# Nanobody mutations against a Marsarchaeota transcription elongation factor

Target, a transcription elongation factor from Candidatus Marsarchaeota (possibly a single domain): MGWIIGMGGRRRKRKIVLKTKRTPPKVFRCPICEGFPLRLDVEKDGAVTAKCAYCGLTKSFSVAAGSEPIDAYYALLSMLGGENLG

Starting nanobody (VHH): QVQLQESGGGLVQAGGSLRLSCAVSGSISNPPLMGWYRQAPGKQREFVASIFRIGIPIYRDSVKGRFTISRDNAKNTVYLQMNSLKPEDTAVYYCNAAVYSGSSPDGRYDYWGQGTQVTVSS

A model of the two together, with the target as the first chain:
Amino acid sequence: MGWIIGMGGRRRKRKIVLKTKRTPPKVFRCPICEGFPLRLDVEKDGAVTAKCAYCGLTKSFSVAAGSEPIDAYYALLSMLGGENLG
Amino acid sequence: QVQLQESGGGLVQAGGSLRLSCAVSGSISNPPLMGWYRQAPGKQREFVASIFRIGIPIYRDSVKGRFTISRDNAKNTVYLQMNSLKPEDTAVYYCNAAVYSGSSPDGRYDYWGQGTQVTVSS
């Protein structure tokens, strides 16, 4: 969790009488093959589909409703990297 | 052939520190995931920490803030800095490297080291 904070804390270059809706990036570096993009589609109800175009990693899971793509990314990392004895 | 060689274990007083190292050699290099597991006598092996090749770590809750995992991709080596050690941290610590061969976690294959003993006396 703390490793991401720096990214989120400086989002103000937006400068801006922006009227446009801003959609956060849905693409990330794949933790397995390091390829770009790993696509995360996060539904409003919290359903997530993660797919890497390079290595074929595909994962479906749920996070809290209204979660941001970055939160879903870290949920994916926890799922892949946490306790798993095979 | 793949070999994982742990070092850095030993006997330490409660509150002390140890740094474990594990070098990976053989037919894999720079695995997507490296980590540490531990097993105390009479207990099941448990996850301690892991770190992706992209540098993002994952920790067991009971070690967060006391242990730090890091890796040097150029040296094919993972490290575990263990601070504020407690008697309950006493275990054989095993290095782990995981490779993924497909689109799902079920394609994961794990390589294991032989373990290094960590003993924390009260």
């Amino acid at each position: 969790m703390g490793w991401i904070i720096g990214m989120g804390g400086r989002r103000r270059k937006r400068k801006i009488v922006l009227k446009t809706k801003r959609t956060p990036p849905k693409v990330f570096r794949c933790p397995i093959c390091e390829g770009f993009p790993l696509r995360l589609d996060v539904e409003k109800d919290g359903a997530v589909t993660a797919k890497c175009a390079y290595c074929g990693l595909t994962k479906s899971f749920s996070v809290a409703a209204g979660s941001e793509p970055i939160d879903a990314y870290y949920a994916l990392l926890s799922m892949l990297g946490g306790e798993n004895l095979g | 052939q793949v070999q994982l060689q742990e070092s850095g274990g030993g006997l330490v007083q409660a509150g002390g520190s140890l740094r474990l190292s594990c070098a990976v050699s053989g037919s894999i290099s720079n695995p997507p995931l490296m980590g540490w597991y531990r097993q105390a006598p009479g207990k099941q092996r448990e996850f301690v920490a892991s770190i992706f090749r992209i540098g993002i770590p994952i920790y067991r809750d009971s070690v967060k803030g006391r242990f730090t995992i890091s890796r040097d991709n150029a040296k094919n080596t993972v490290y575990l800095q263990m601070n504020s050690l407690k008697p309950e941290d006493t275990a054989v610590y095993y290095c782990n490297a995981a490779v993924y061969s497909g689109s799902s976690p079920d394609g994961r294959y794990d390589y294991w080291g032989q373990g290094t003993q960590v003993t924390v006396s009260s």

The site combines the target's Pro31–Glu34 loop, a helix bearing Leu77, Leu80 and Gly81, and the tail around Leu85. The nanobody's CDR2 initially spans loop and helix, flanked by CDR1, CDR3 and framework residues. Numbering is sequential along each chain, not an antibody scheme.

All structures and binding effects here are computed, not measured. Each round mutates the current lead, the best nanobody so far, and is compared with it.

## 1. Tyr100Trp

Tyr100Trp is predicted to be beneficial. Both aromatics at this CDR3 position pack against target Ile32, so the larger indole probably covers that hydrophobic side chain more fully. The variant becomes the current lead.

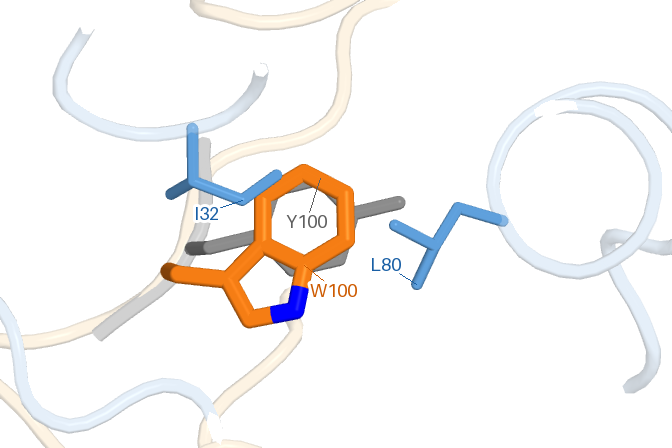
Tyr100Trp near target Ile32 and Leu80, with the old side chain gray, the new one orange and target residues blue. In every panel, a dashed line is a polar contact in that particular model; a bond that most other predictions lack is treated as absent in the text.

## 2. Trp100Met

With Trp100Met, predicted binding is weaker. Methionine still reaches target Ile32, but a slim, flexible chain may cover it less well than a broad, rigid ring. Trp100 stays.

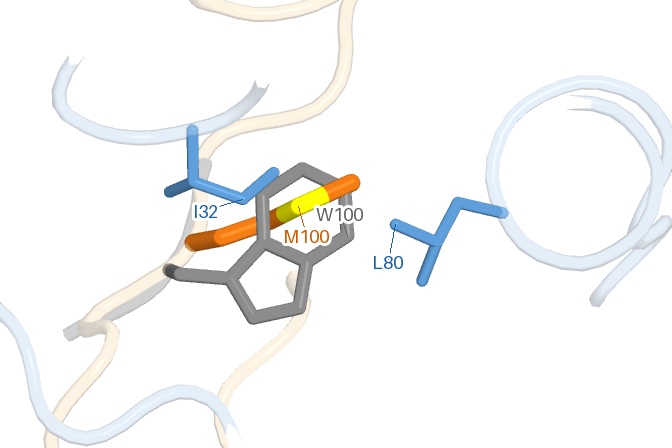
Trp100Met beside target Ile32 and Leu80.

## 3. Ile54Trp + Gly102Ala

Ile54Trp + Gly102Ala gives a predicted loss. In CDR2, Trp54 keeps the isoleucine's contacts with target Arg29, Pro31 and Glu34 and adds Cys30. In CDR3, Ala102 grazes target Cys55, where glycine had no stable contact. These added contacts do not explain the loss, and neither mutation is kept.

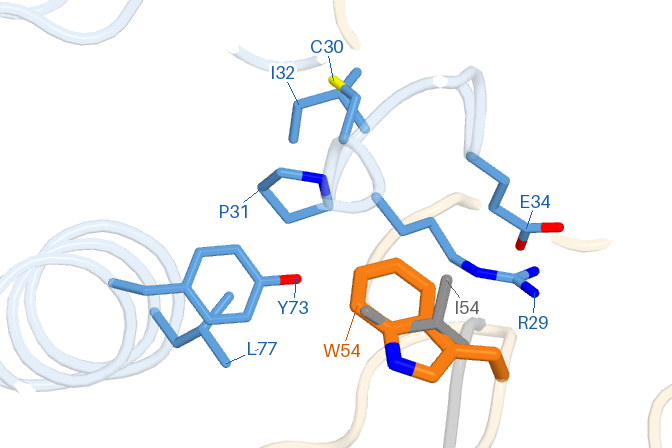
Ile54Trp with the target's Arg29–Glu34 segment, Tyr73 and Leu77.

## 4. Ser50Lys + Arg53Val + Arg108Ser

Ser50Lys + Arg53Val + Arg108Ser is predicted to be strongly deleterious, and no reliable complex emerges. In the current lead, Ser50, Arg53 and Arg108 hydrogen-bond to the target backbone at Gly81, Ile32 and Leu80, respectively. Arg53 also forms a salt bridge with target Glu34, and Arg108 bonds to Asn84. Valine cannot supply such bonds, serine lacks arginine's reach, and lysine may crowd the helix. Any of these could contribute, and all are dropped.

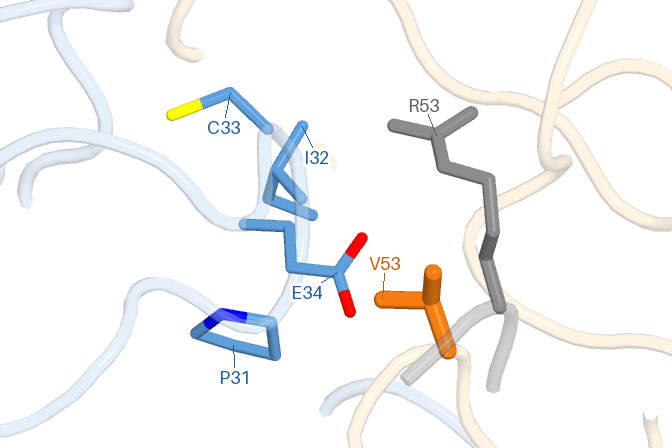
Arg53Val next to target Pro31, Ile32, Cys33 and Glu34.

## 5. Ser103Asp + Arg108Ile + Asp110Glu

The modelled interface deteriorates sharply with Ser103Asp + Arg108Ile + Asp110Glu, leaving the binding position uncertain. Of these CDR3 residues, Ser103 only brushed target Cys55 and Asp110 had no persistent contact. Losing Arg108's hydrogen bonds to target Leu80 and Asn84 is the likeliest cause, though it is not isolated. The current lead stands.

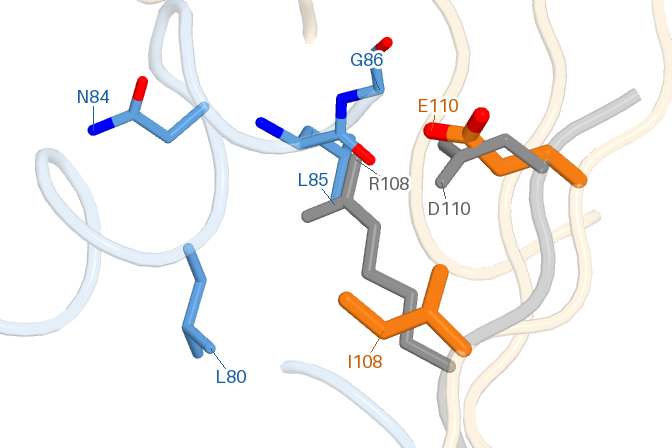
Arg108Ile and Asp110Glu near target Leu80, Asn84, Leu85 and Gly86.

## 6. Pro32Leu + Ser104Ala

Pro32Leu + Ser104Ala weakens predicted binding. In CDR1, leucine extends the proline's contact with target Ile32 to Pro31 and Glu34, while position 104 stays off the interface. Despite new contacts elsewhere, the binder's Arg53 loses its backbone hydrogen bond and Ile54 leaves target Pro31. Leucine may be displacing its neighbours from the loop. The pair is discarded.

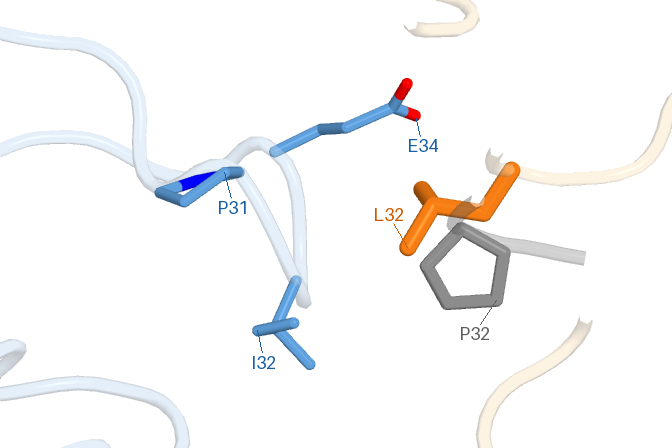
Pro32Leu facing target Pro31, Ile32 and Glu34.

## 7. Phe52Tyr + Asp110Gly

A large predicted loss follows Phe52Tyr + Asp110Gly, with no dependable placement of the nanobody. Phe52 of CDR2 sat among target Pro31, Leu77, Leu80 and Gly81, a nonpolar hollow that may accommodate a hydroxyl poorly. Asp110 had no lasting contact, but glycine could loosen CDR3. Neither is carried forward.

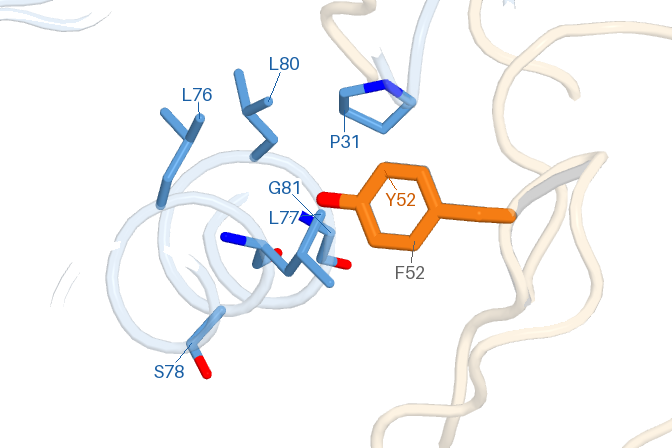
Phe52Tyr overlaid on the earlier pose, with target Pro31, Leu77, Leu80 and Gly81.

## 8. Ser103Asn + Pro105Val

Ser103Asn + Pro105Val is predicted to be neutral. Asn103 trades serine's faint contact with target Cys55 for packing on Gly56 and a backbone-to-backbone hydrogen bond with Thr58. Val105 keeps proline's contact with target Leu57 and adds Lys59 and Leu80. These contacts bring no clear net benefit, perhaps because CDR3 pays a conformational price for them. The current lead is unchanged.

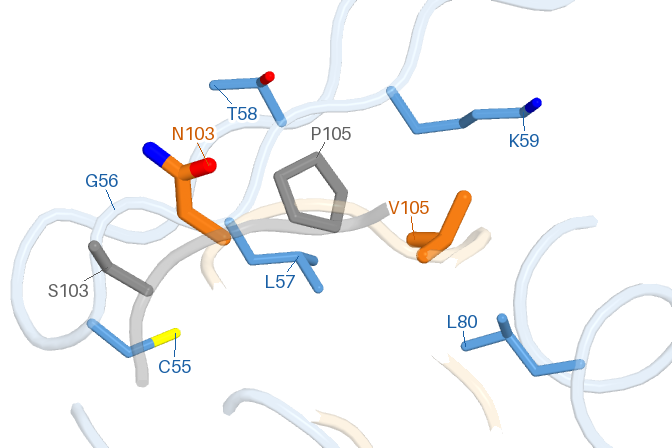
Pro105Val and Ser103Asn along target Cys55–Lys59 and Leu80.

## 9. Ile54Trp + Ile56Phe

The modelled interface improves with Ile54Trp + Ile56Phe. Trp54 gives up target Arg29, retains Pro31 and Glu34, reaches Leu77 and hydrogen-bonds to the Pro31 backbone. Phe56 keeps the isoleucine's contact with target Leu77 and adds Tyr74.

The rings plausibly make a broader hydrophobic cover across loop and helix. Trp54 also appeared in the weaker variant of round 3, so its value may depend on its partner mutation. Both enter the current lead.

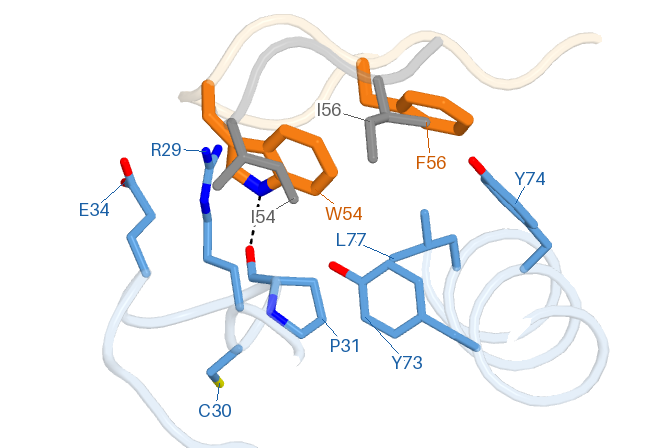
Ile54Trp and Ile56Phe with target Arg29, Pro31, Glu34, Tyr74 and Leu77.

## 10. Leu33Ile + Arg53His

Leu33Ile + Arg53His is predicted to be deleterious. The binder's CDR1 residue 33 shifts from target Gly81 to Leu80. His53 preserves the hydrogen bond to the target's Ile32 backbone and packs on Ile32 and Glu34, but the salt bridge is gone. Histidine's shorter, mostly uncharged side chain may account for the loss, as may the shift at 33. Both are set aside.

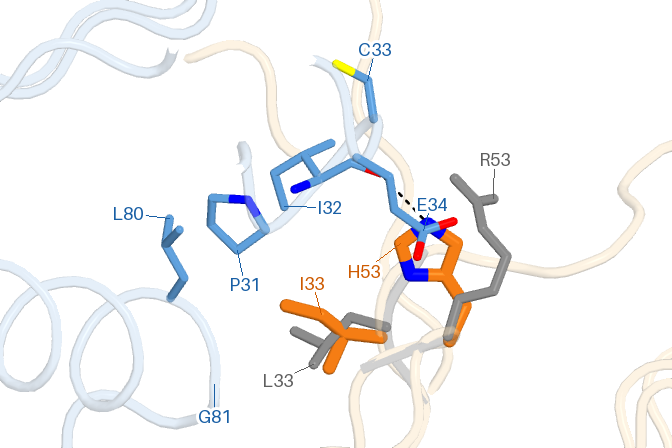
Arg53His and Leu33Ile with target Pro31–Glu34, Leu80 and Gly81.

## 11. Phe52Arg + Phe56Asp

Predicted binding is far weaker with Phe52Arg + Phe56Asp, and the complex cannot be modelled with confidence. Both phenylalanines lay on target Leu77, with Phe52 also against Pro31 and Leu80 and Phe56 against Tyr74. Charged groups would be costly to bury on this hydrophobic surface. The phenylalanines remain.

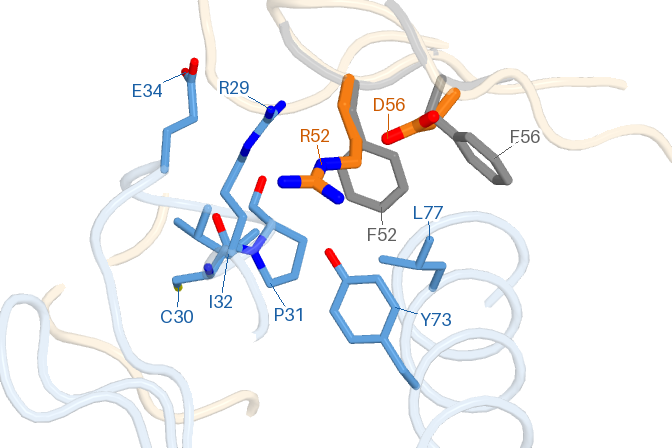
Phe52Arg and Phe56Asp superimposed on the earlier pose, near target Pro31, Glu34, Tyr73 and Leu77.

## 12. Ser101Asn + Asp106Ser + Asp110Asn

Ser101Asn + Asp106Ser + Asp110Asn yields a predicted gain. None of the original CDR3 residues touched the target consistently. Asn101 still does not, while Ser106 and Asn110 just reach target Lys59 and Leu85, respectively.

Elsewhere, framework Tyr37 packs on target Leu85, framework Arg45 hydrogen-bonds to its backbone, and Ile58 meets target Gly81. Removing negative charge may help the tail, which carries the target's Glu83, settle against the framework. No single mutation can be credited, and all three join the current lead.

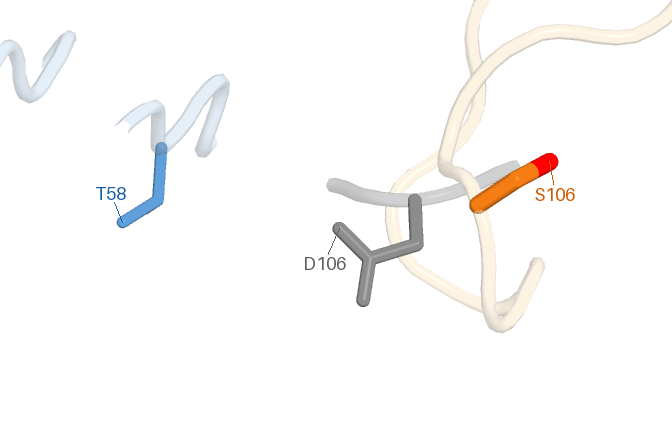
Asp106Ser near target Thr58.

## 13. Phe52Trp + Arg53Glu + Ser106Lys

Phe52Trp + Arg53Glu + Ser106Lys causes a large predicted loss, without a credible bound arrangement. Tryptophan may overfill the hollow by target Pro31, Leu77 and Leu80. Glu53 would replace a salt bridge to target Glu34 with repulsion, and Lys106 could likewise repel target Lys59. Their effects cannot be separated, and none is retained.

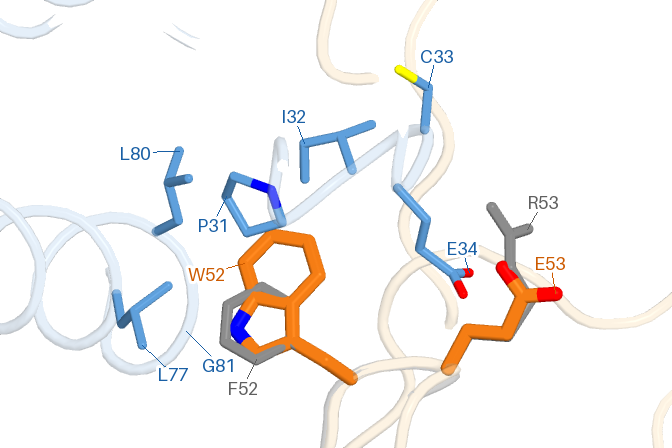
Phe52Trp and Arg53Glu placed on the earlier pose, with target Pro31–Glu34, Leu77, Leu80 and Gly81.

## 14. Ile58Leu + Asn110Asp

With Ile58Leu + Asn110Asp, the modelled interface deteriorates. Leu58 in CDR2 still meets target Ser78 and Gly81 but loses Leu77. Asp110 skims target Leu85 and Gly86, while the framework hydrogen bonds from Tyr37 to target Glu83 and from Arg45 to Leu85 disappear. This fits the charge explanation from round 12, although altered packing at 58 could also be responsible. Ile58 and Asn110 stay.

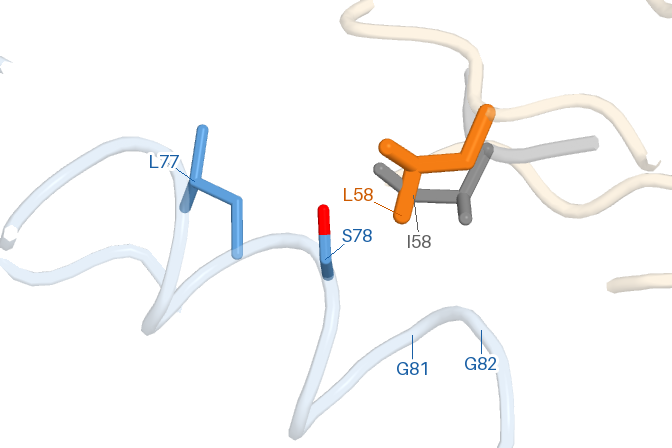
Ile58Leu against target Leu77, Ser78, Gly81 and Gly82.

## 15. Phe52Tyr

Phe52Tyr on its own is predicted to be deleterious. Tyrosine keeps target Pro31 and Leu77 and hydrogen-bonds to the backbone at Leu77 and Gly81, but no longer packs on Leu80. Although some neighbouring contacts are gained, target Ile32 loses both its packing with the binder's Pro32 and its hydrogen bond from Arg53. Accommodating the hydroxyl appears to cost more than its bonds return, so Phe52 is kept.

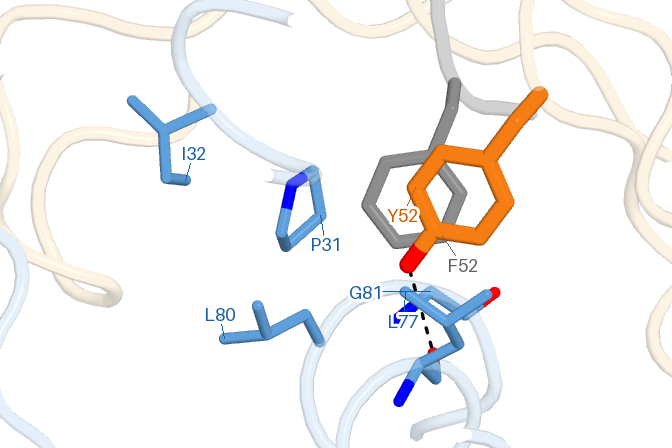
Phe52Tyr among target Pro31, Ile32, Leu77, Leu80 and Gly81.

## 16. Pro32Ala + Phe52His

For Pro32Ala + Phe52His, predicted binding is much weaker and no trustworthy pose is found. Alanine offers target Ile32 less surface than proline and may relax CDR1. Histidine is smaller and more polar than phenylalanine, probably a poor match for target Pro31, Leu77 and Leu80. The current lead holds.

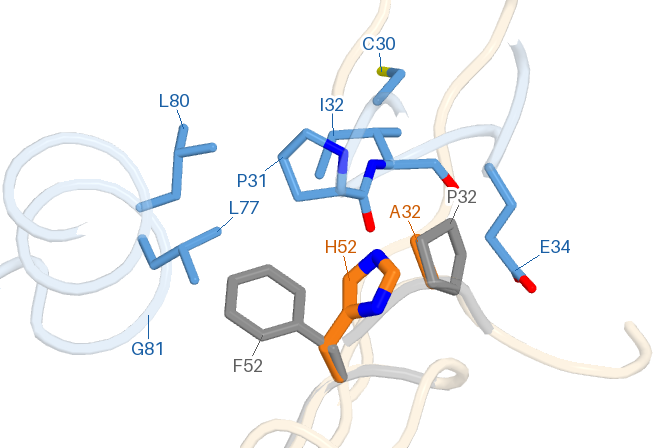
Phe52His and Pro32Ala mapped onto the earlier pose, with target Pro31, Ile32, Glu34, Leu77 and Leu80.

## 17. Trp54Ile + Trp100Tyr

Trp54Ile + Trp100Tyr, which restores two starting residues, is predicted to be strongly deleterious. Ile54 regains target Arg29 but loses Leu77 and the hydrogen bond to the Pro31 backbone. Tyr100 still packs on target Ile32, presumably less extensively. Round 1 supports a contribution from position 100, while the share from 54 is not isolated. Both tryptophans stay.

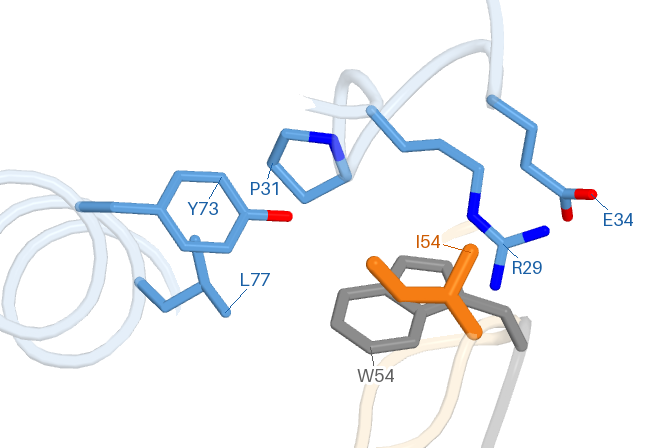
Trp54Ile with target Arg29, Pro31, Glu34, Tyr73 and Leu77.

## The final design and what the target favors

The best design is the lead from round 12, carrying Ile54Trp + Ile56Phe + Trp100Tyr's reverse, Tyr100Trp, together with Ser101Asn + Asp106Ser + Asp110Asn. Its interface is modelled confidently, and its predicted binding is far stronger than the start's.

Final sequence: QVQLQESGGGLVQAGGSLRLSCAVSGSISNPPLMGWYRQAPGKQREFVASIFRWGFPIYRDSVKGRFTISRDNAKNTVYLQMNSLKPEDTAVYYCNAAVWNGSSPSGRYNYWGQGTQVTVSS

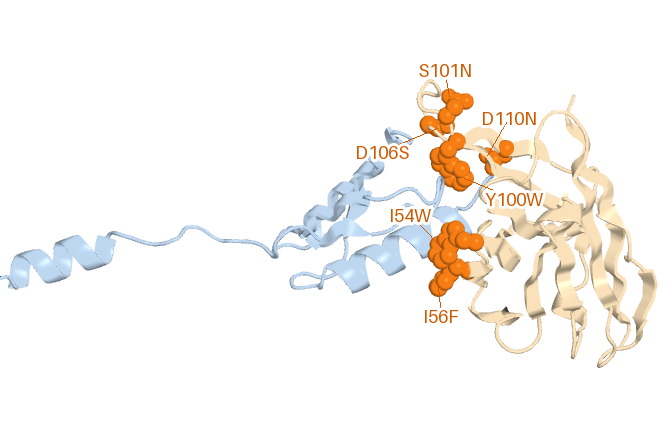
The final complex, with the target pale blue, the nanobody pale orange and side chains that differ from the start as orange spheres.

The predictions favor a hydrophobic, largely aromatic centre. Phe52 fits between target Pro31, Leu77 and Leu80, and every variant replacing it fares worse. Trp54 and Phe56 together extend the cover from the target's loop to Tyr74, with Ile58 alongside on the helix. Over target Ile32, tryptophan at 100 is preferred to tyrosine or methionine, with the binder's compact Pro32 nearby.

Polar anchors surround this centre in the favored model, though none was mutated alone. Ser50 bonds to the target's Gly81 backbone, Arg53 to Ile32 and Glu34, and Arg108 to Leu80 and Glu83. Framework Tyr37, Arg45 and Trp112 hold the target's tail at Leu85, and uncharged residues at binder positions 106 and 110 accompany the best result.

The predictions argue against polar, charged or larger side chains at 52, charge on the target's Leu77 patch, and giving up either anchoring arginine. They also give little reason to add peripheral contacts for their own sake, especially where these disturb the hold on the target's Pro31–Glu34 loop.